# Side-chain swaps in a nanobody against ATP phosphoribosyltransferase

The target is a bacterial ATP phosphoribosyltransferase: MKKNLSIALPTGRLLKKIVELLKEKGILEEDYEKLSKSRKLIFERNGFRLILAKPFDIPIYVSRRAADLGIAGNDVIWERKEDVYEIADLGIGKCELVLAAPADKGLSFEKELLWGKKLGTKYPKIAEDFLNYQGIQMDIVKLYGSVEIAPLVNLVDVILDLKETGRTLKENNLVIIKTIAQVSARLIVNPVCYKNRTNEILEIASLLEGSETN

The starting nanobody, numbered sequentially along its chain: EVQLLESGGGLVQPGGSLRLSCAASGRTSSLRVMGWFRQAPGKGREFVATIILDYPKPYYGDSVKGRFTISRDNSKNTAYLQMNSLRAEDTAVYYCAADIILARTANKESDYAYWGQGTQVTVSS

Predicted structure:
């Protein structure tokens, strides 16, 4: 008999919607509320081994085959640059990756205005790729969280961060100067696992593929 | 199944330009990557360019960087390769490639499941 496939699931804001999807598709039996009361981080359901991990760690779990499959935002997948295959878009956690700046600074997405300015982000690799492609030179400042406060305390001039509704940006007097990319939760797989169990993996990818856009 | 149809090849003088198109049809809703490879006579297939859905930066082979530009019309599942400053060594059959699976770099022939039939580009005076 083949070993059960493992799936690394991200803790935090997306977990509830991911659990609801997995239950709808028959991979889980319990509701999010029951799962969230458990202190277990590893459990087995319906022939799958499920592993709860921090979002930014999901790609390395998959690339080093601590898990066969994983669910992570494409922002995380792109930033971590781990050797994984992206095989489905779940349509969950839709948001945008944006450049934003304080409204009162008069900054816009123009080379002359941005050249030499400081860009705060938790996504320095995405920032570097984007700026190099645009031909704009900025001082990238890696931040681990609370990115939206950095311009308010004059740590940076601009941020690159996620925007879902824009409420947090607006409440902190930040305006969007450029939308860089669309973000949603994606299914990733270990490349060796994909090659050895191709049809099984593709069936799971088809099962989890979202039909809803936006 | 996905089918890829290249167009836009032809004969051009050195220093000239061509634009290749690759139209994807069939079950295209899940395509994550489209790219271009080329094969000169007596040589293996060489990576030319790739564009990844939603990623802000395309990737290019070293021999074409700065001269070629890949783009994609996501609403029509069409990829384009704008080839400028063409040289004799750019003479090759150009193949469109695509996949519903996205590898990290997508710069290898083995990273693509679907292939077009190819279009000839000849750079000659």

All structures and effects described here were computed, so they are plausible predictions that no measurement has verified.

## P58A

The P58A swap in CDR2 improved predicted binding and became the best design so far. Pro58 had rested against the target's Tyr133, which alanine only grazed. The binder's Pro56 took up contact with Tyr133, while Lys57 left it. Nearby, the binder's Tyr55 gained the target's Ile126 but lost a hydrogen bond to Lys81. Removing a rigid proline may have let the loop settle more comfortably against the target's helix.

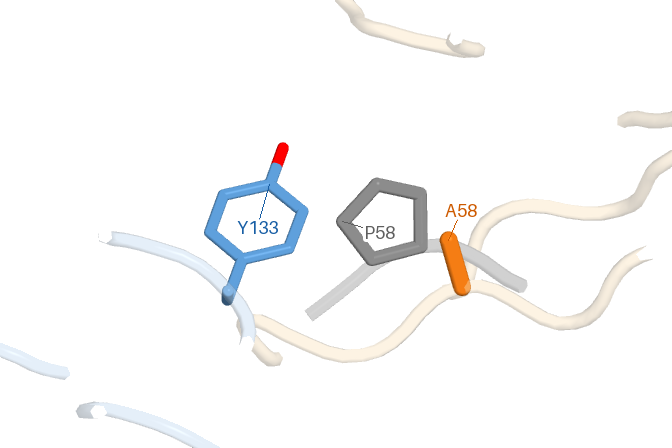
P58A beside Tyr133, with the old side chain in gray, the new one in orange and target residues in blue. Only one of the repeated predictions is pictured each time, with dashes for its possible hydrogen bonds; the discussion ignores those that don't recur across predictions.

## S30G

With S30G in CDR1, predicted binding was essentially unchanged, and the swap was not kept. Ser30 had only brushed the target's Glu209, and glycine made no lasting contact, so there was probably little to lose.

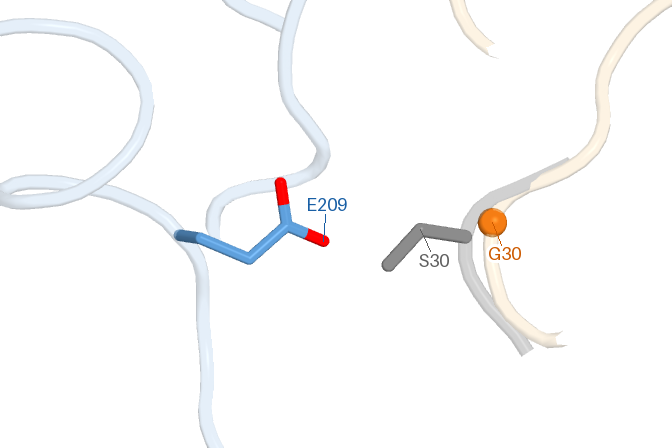
S30G and the target's Glu209.

## Y55K

The Y55K variant in CDR2 was strongly disfavored by the calculation. Tyr55 had lain against the target's Trp78, Ile126 and Asp129, hydrogen-bonding to the last. Lysine kept only Trp78, and the binder's Lys57 ended up near the like-charged Lys81 of the target. Although lysine could in principle pair with Asp129, this site appeared to prefer a broad ring tipped with a hydroxyl.

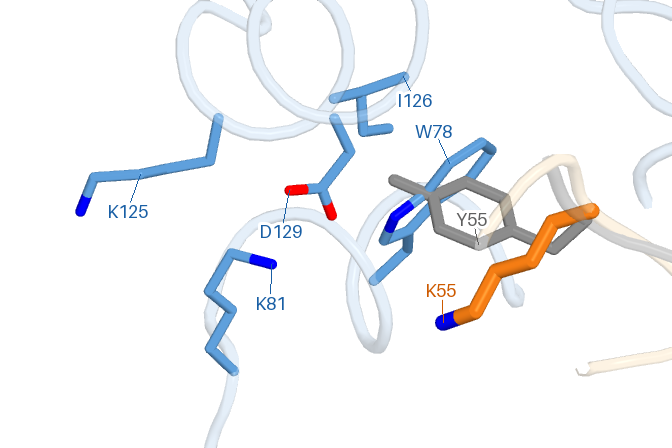
Y55K among the target's Trp78, Lys81, Lys125, Ile126 and Asp129.

## I101L

Swapping in I101L in CDR3 gave weaker predicted binding. Ile101 had nestled against Tyr85 and Ile87 on a target strand. Leucine kept both and also reached Tyr194, so lost contacts did not explain the result. Isoleucine branches closer to the backbone, and that shape may have fitted better.

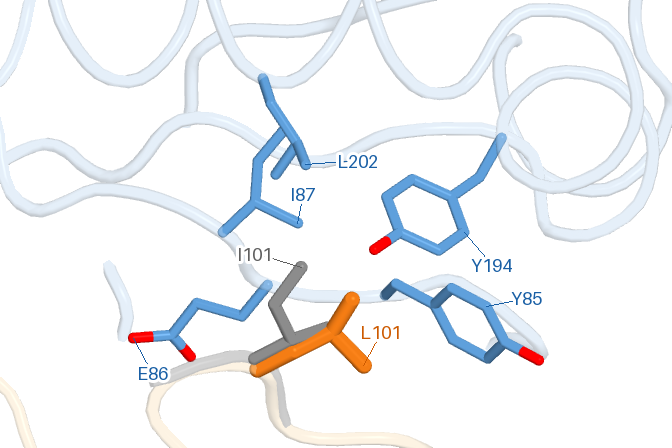
I101L with the target's Tyr85, Glu86, Ile87, Tyr194 and Leu202.

## S30D, Y55D and L102W

Combining S30D, Y55D and L102W, one in each CDR, made a variant far inferior by the score. The model could not place it reliably, leaving its contacts unknown. Previously, Tyr55 had bonded to the target's Asp129, and Leu102 had formed a backbone-to-backbone hydrogen bond with Glu86. The new aspartates might have been repelled by the target's Asp129 and Glu209, or tryptophan might have been too bulky, but these causes could not be separated.

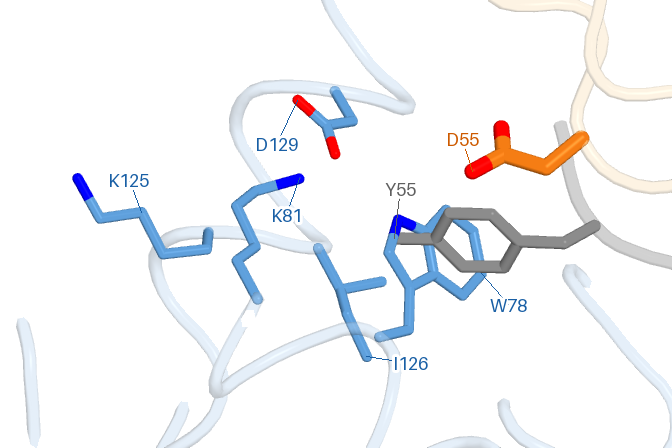
Y55D with the target's Trp78, Lys81, Lys125, Ile126 and Asp129.

## S30G and D54S

Pairing S30G with D54S in CDR2 had a roughly neutral predicted effect, so the best design so far stood. Gly30 again made no lasting contact. Asp54 had formed a salt bridge with the target's Arg186 while sitting near its negatively charged Glu86. Serine only skimmed Ala181 and Arg186. Losing an attraction and a repulsion together may have evened out.

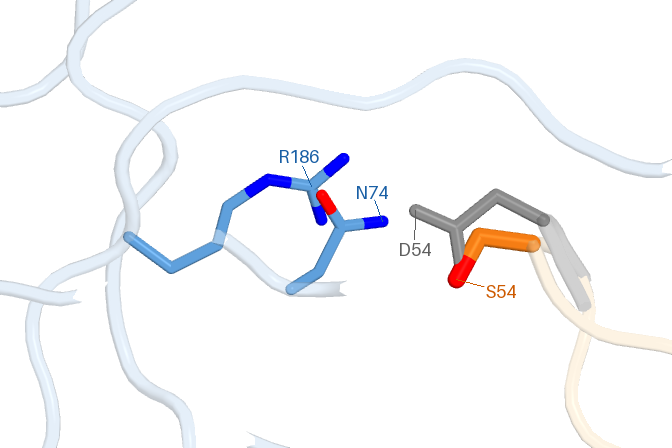
D54S near the target's Asn74 and Arg186.

## R32H and K57Y

The predicted effect of R32H in CDR1 with K57Y in CDR2 was strongly negative. Arg32 had lain along the target's Glu86 and Ala88 and formed salt bridges with Glu86 and Glu209, whereas the shorter, mostly neutral histidine hardly reached Glu86. Tyr57 touched the target's Trp78 and Asp129 but could not replace lysine's salt bridge to Asp129. The binder's Tyr55 also moved from Ile126 and Asp129 toward Asn74 and Glu86. Both swaps removed a positive charge facing acidic residues, so either could have contributed.

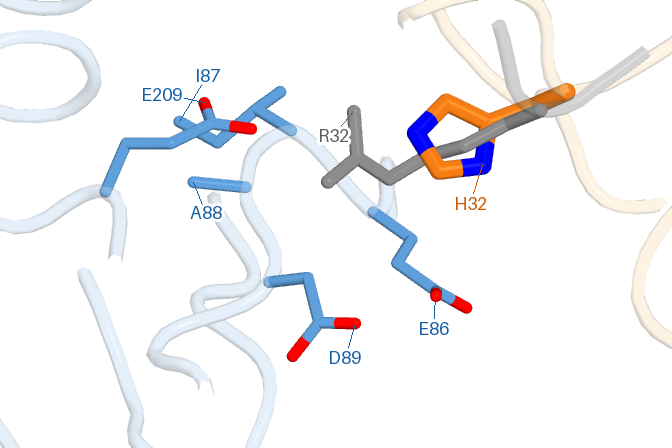
R32H with the target's Glu86, Ile87, Ala88, Asp89 and Glu209.

## D111T

D111T in CDR3 left predicted binding about where it was and was not adopted. Asp111 had made glancing contact with the target's Tyr85, and threonine had no consistent partner, as might be expected at the rim of an interface.

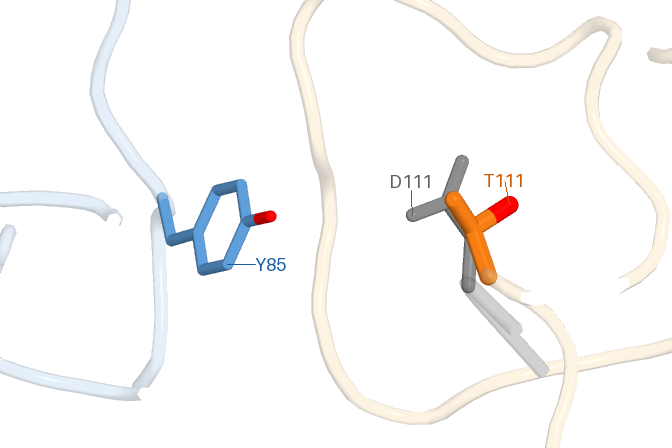
D111T and the target's Tyr85.

## L102F

Predicted binding was much weaker after the L102F swap in CDR3. Leucine's backbone hydrogen bond to the target's Glu86 disappeared, and phenylalanine only grazed Val84, Tyr85 and Glu86. The binder's Arg32 also lost its close fit against Glu86 and Ala88 and its salt bridge to Glu209. A side chain can matter even when the bond comes from the backbone: the rigid ring probably kept the loop from seating against the strand.

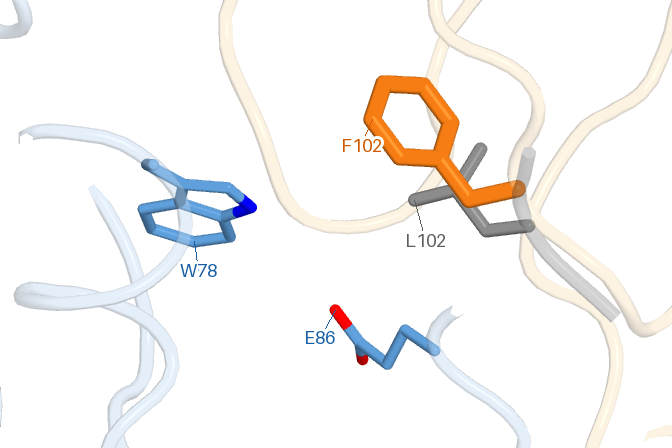
L102F with the target's Trp78 and Glu86.

## D54A and L102V

The calculation heavily disfavored D54A together with L102V. Ala54 touched the target's Trp78 but gave up the Arg186 salt bridge. Val102 lost the backbone bond to Glu86 and met the strand only lightly. Since serine had been tolerated at position 54, valine was the likelier cause, although neither swap was tested alone.

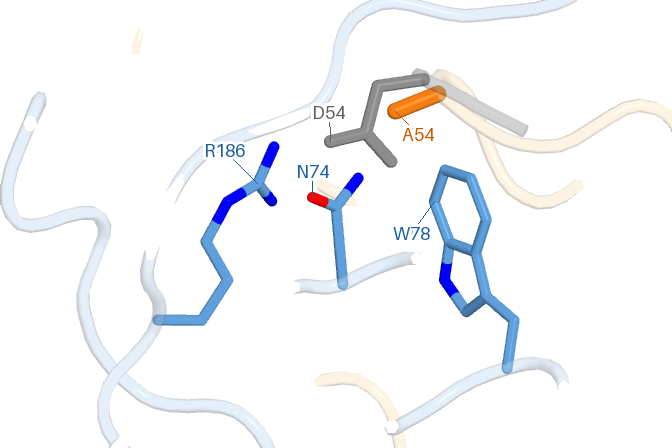
D54A with the target's Asn74, Trp78 and Arg186.

## I101Y

I101Y greatly reduced predicted binding. Tyrosine kept the target's Ile87 and extended to Tyr194 and Leu202, but lost isoleucine's contact with Tyr85. As with leucine here, reaching more of the target brought no benefit, suggesting that shape mattered more than size.

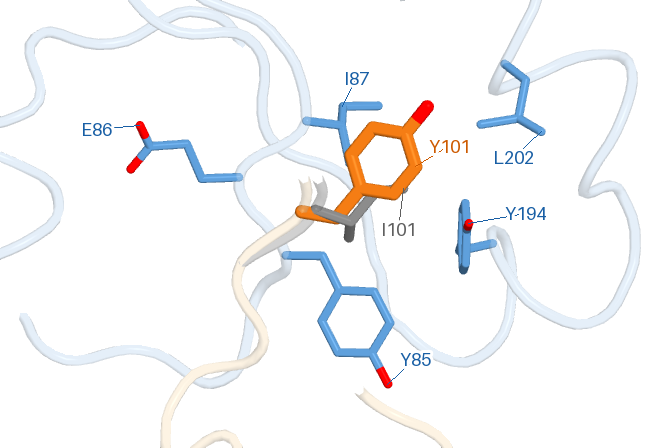
I101Y among the target's Tyr85, Glu86, Ile87, Tyr194 and Leu202.

## D54M and I100F

A variant carrying D54M and the CDR3 swap I100F was inferior by the score. Methionine traded the salt bridge with the target's Arg186 for faint contacts with Trp78, Ala181 and Gln182. Phe100, like isoleucine before it, merely brushed Glu86. Neither hydrophobic side chain found a snug site, and their separate effects remained unknown.

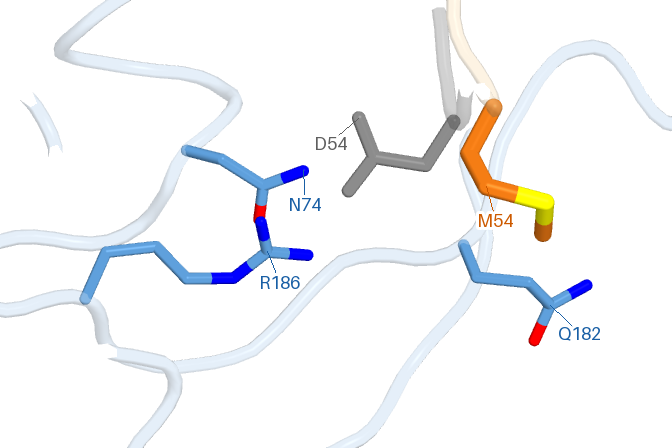
D54M near the target's Asn74, Gln182 and Arg186.

## I100K and R104L

I100K and R104L, both in CDR3, improved predicted binding and were carried forward. Arg104 had leaned on the target's Asp83, while leucine spread across Lys81, Glu82 and Asp83 in the same loop. A neutral side chain may have suited this stretch of mixed charges by lying against its carbon atoms. Lys100 touched Glu86 as lightly as isoleucine had, though its charge could have complemented that acid from a distance. Either swap might have produced the gain.

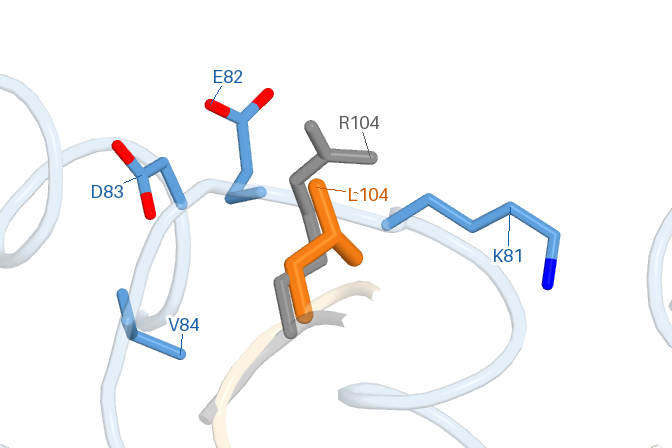
R104L with the target's Lys81, Glu82, Asp83 and Val84.

## S30G, D99N and T105K

The variant combining S30G with D99N and T105K in CDR3 was superior by the score and became the best design so far. None of these positions held a lasting contact before or after, and the binder's Asp54 lost a contact with the target's Trp78, so the contacts offered no explanation. The CDR3 swaps made the binder more positive, which might have helped near the target's acidic residues, but this was not tested separately.

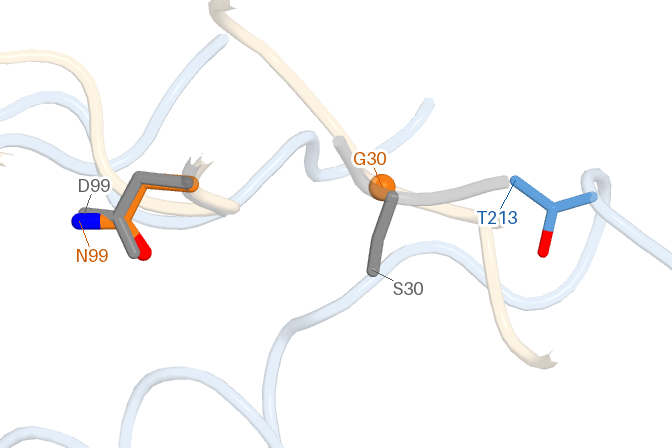
S30G and D99N, shown with the target's Thr213.

## D111N

With D111N, the predicted effect was negative. Asparagine skimmed the target's Tyr85 just as aspartate had, leaving the cause unclear. Threonine had been tolerated here in an earlier background, so a simple need for negative charge seemed unlikely. The result also showed that making the binder more positive did not always help.

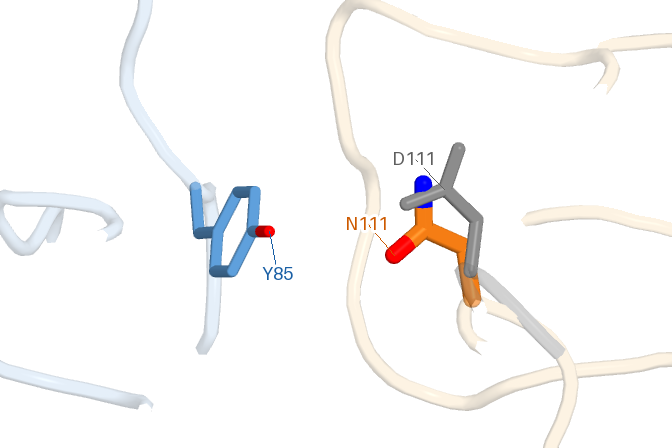
D111N beside the target's Tyr85.

## R32M, P56A and K57Y

R32M in CDR1, together with P56A and K57Y in CDR2, weakened predicted binding. Methionine lay along the target's Glu86, Ile87 and Ala88 but could not make arginine's salt bridges. Pro56 had fitted against Phe130, Tyr133 and Ile180, whereas alanine offered only a backbone hydrogen bond to Tyr133. Tyr57 touched Asp129 and Tyr133 without a salt bridge, and the binder's Tyr55 again left Ile126 and Asp129. Any of these losses could have mattered.

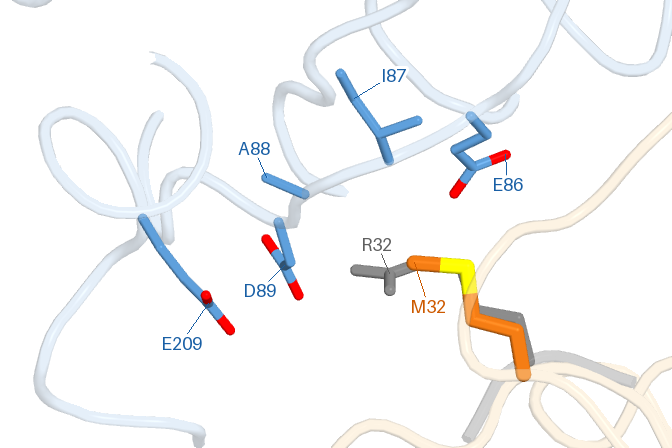
R32M with the target's Glu86, Ile87, Ala88, Asp89 and Glu209.

## P56N, L102H and A103F

Predicted binding was sharply reduced by P56N in CDR2 with L102H and A103F in CDR3. Asn56 kept the target's Tyr133 but lost Phe130 and Ile180. His102 preserved the backbone bond to Glu86 and added another hydrogen bond to it, while Phe103 rested on Tyr85 as alanine had. The binder's Tyr55 shifted from Ile126 and Asp129 to Glu86. Disruption of CDR2 was a plausible cause, though the CDR3 swaps could not be excluded.

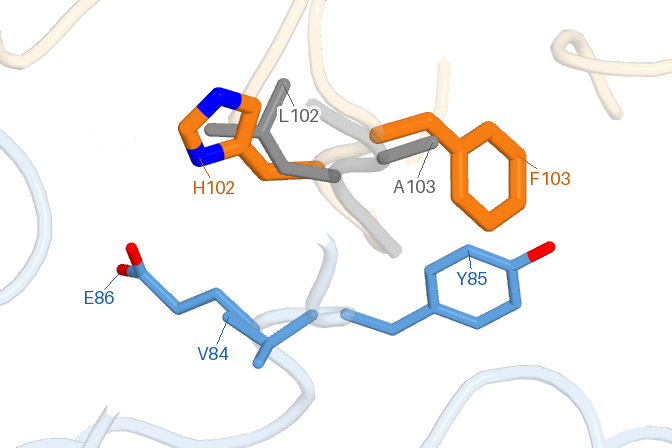
L102H and A103F with the target's Val84, Tyr85 and Glu86.

## Y55N, I101L and L102I

The combination of Y55N, I101L and L102I was far inferior by the score. Asn55 abandoned the target's Trp78, Ile126 and Asp129 for Ala181 and the backbone of Gln182. Leu101 touched the same residues as isoleucine now did (Tyr85, Ile87 and Tyr194), and Ile102 kept the backbone bond to Glu86. However, the binder's Arg32 lost its salt bridge to Glu86, and Ile51 came away from Tyr133. The result agreed with the earlier single swaps at positions 55 and 101, while the effect of L102I remained unresolved.

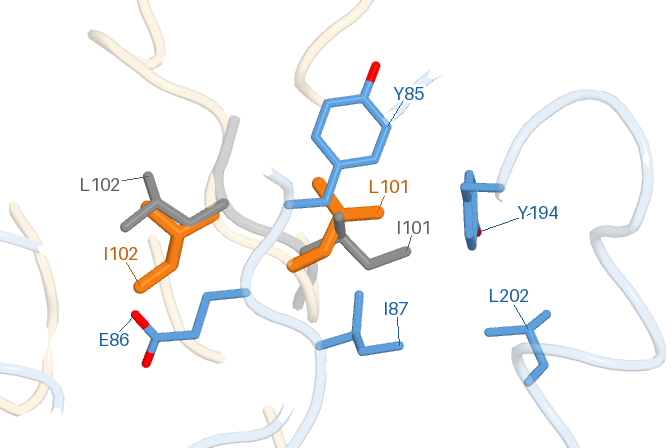
I101L and L102I with the target's Tyr85, Glu86, Ile87, Tyr194 and Leu202.

## The final design

The best design overall carried S30G, P58A, D99N, I100K, R104L and T105K. It was far superior to the start by the score, and its interface was modelled with confidence.

Its sequence: EVQLLESGGGLVQPGGSLRLSCAASGRTSGLRVMGWFRQAPGKGREFVATIILDYPKAYYGDSVKGRFTISRDNSKNTAYLQMNSLRAEDTAVYYCAANKILALKANKESDYAYWGQGTQVTVSS

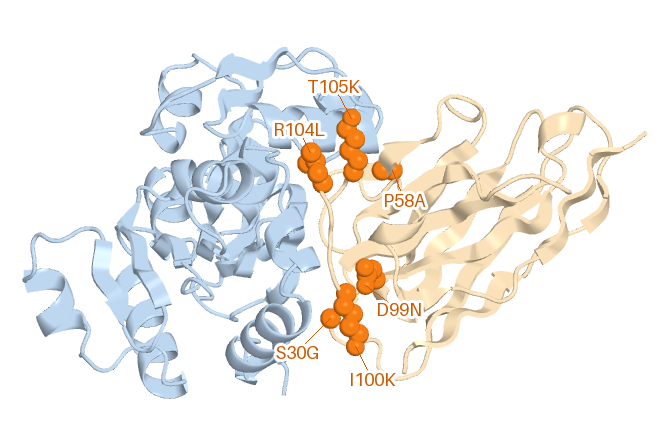
The final complex, with the target in pale blue, the binder in pale orange and side chains that differ from the start as orange spheres.

## What this target wants from a binder

On the target's helical surface, the predictions favor tyrosine at binder position 55, covering Trp78 and Ile126 and hydrogen-bonding to Asp129. Along the target's strand, they favor isoleucine at 101 against Tyr85, Ile87 and Tyr194, and leucine at 102 with its backbone bonded to Glu86. Single swaps support all three choices.

Evidence from combined swaps also favors Arg32 facing the target's Glu86 and Glu209, Lys57 facing Asp129, and Pro56 against Phe130, Tyr133 and Ile180. Alanine is preferred to proline at binder position 58, and Leu104 is favored in company with Lys100. Gly30, Asn99 and Lys105 are supported only as a group, while the binder's Asp54 can apparently give way to serine.

The predictions argue against aromatic rings at binder positions 101 and 102, against removing the positive charges at 32 and 57, and against changes that draw Tyr55 away from the target's Ile126 and Asp129. They favor preserving the fit of these core residues over simply adding contacts.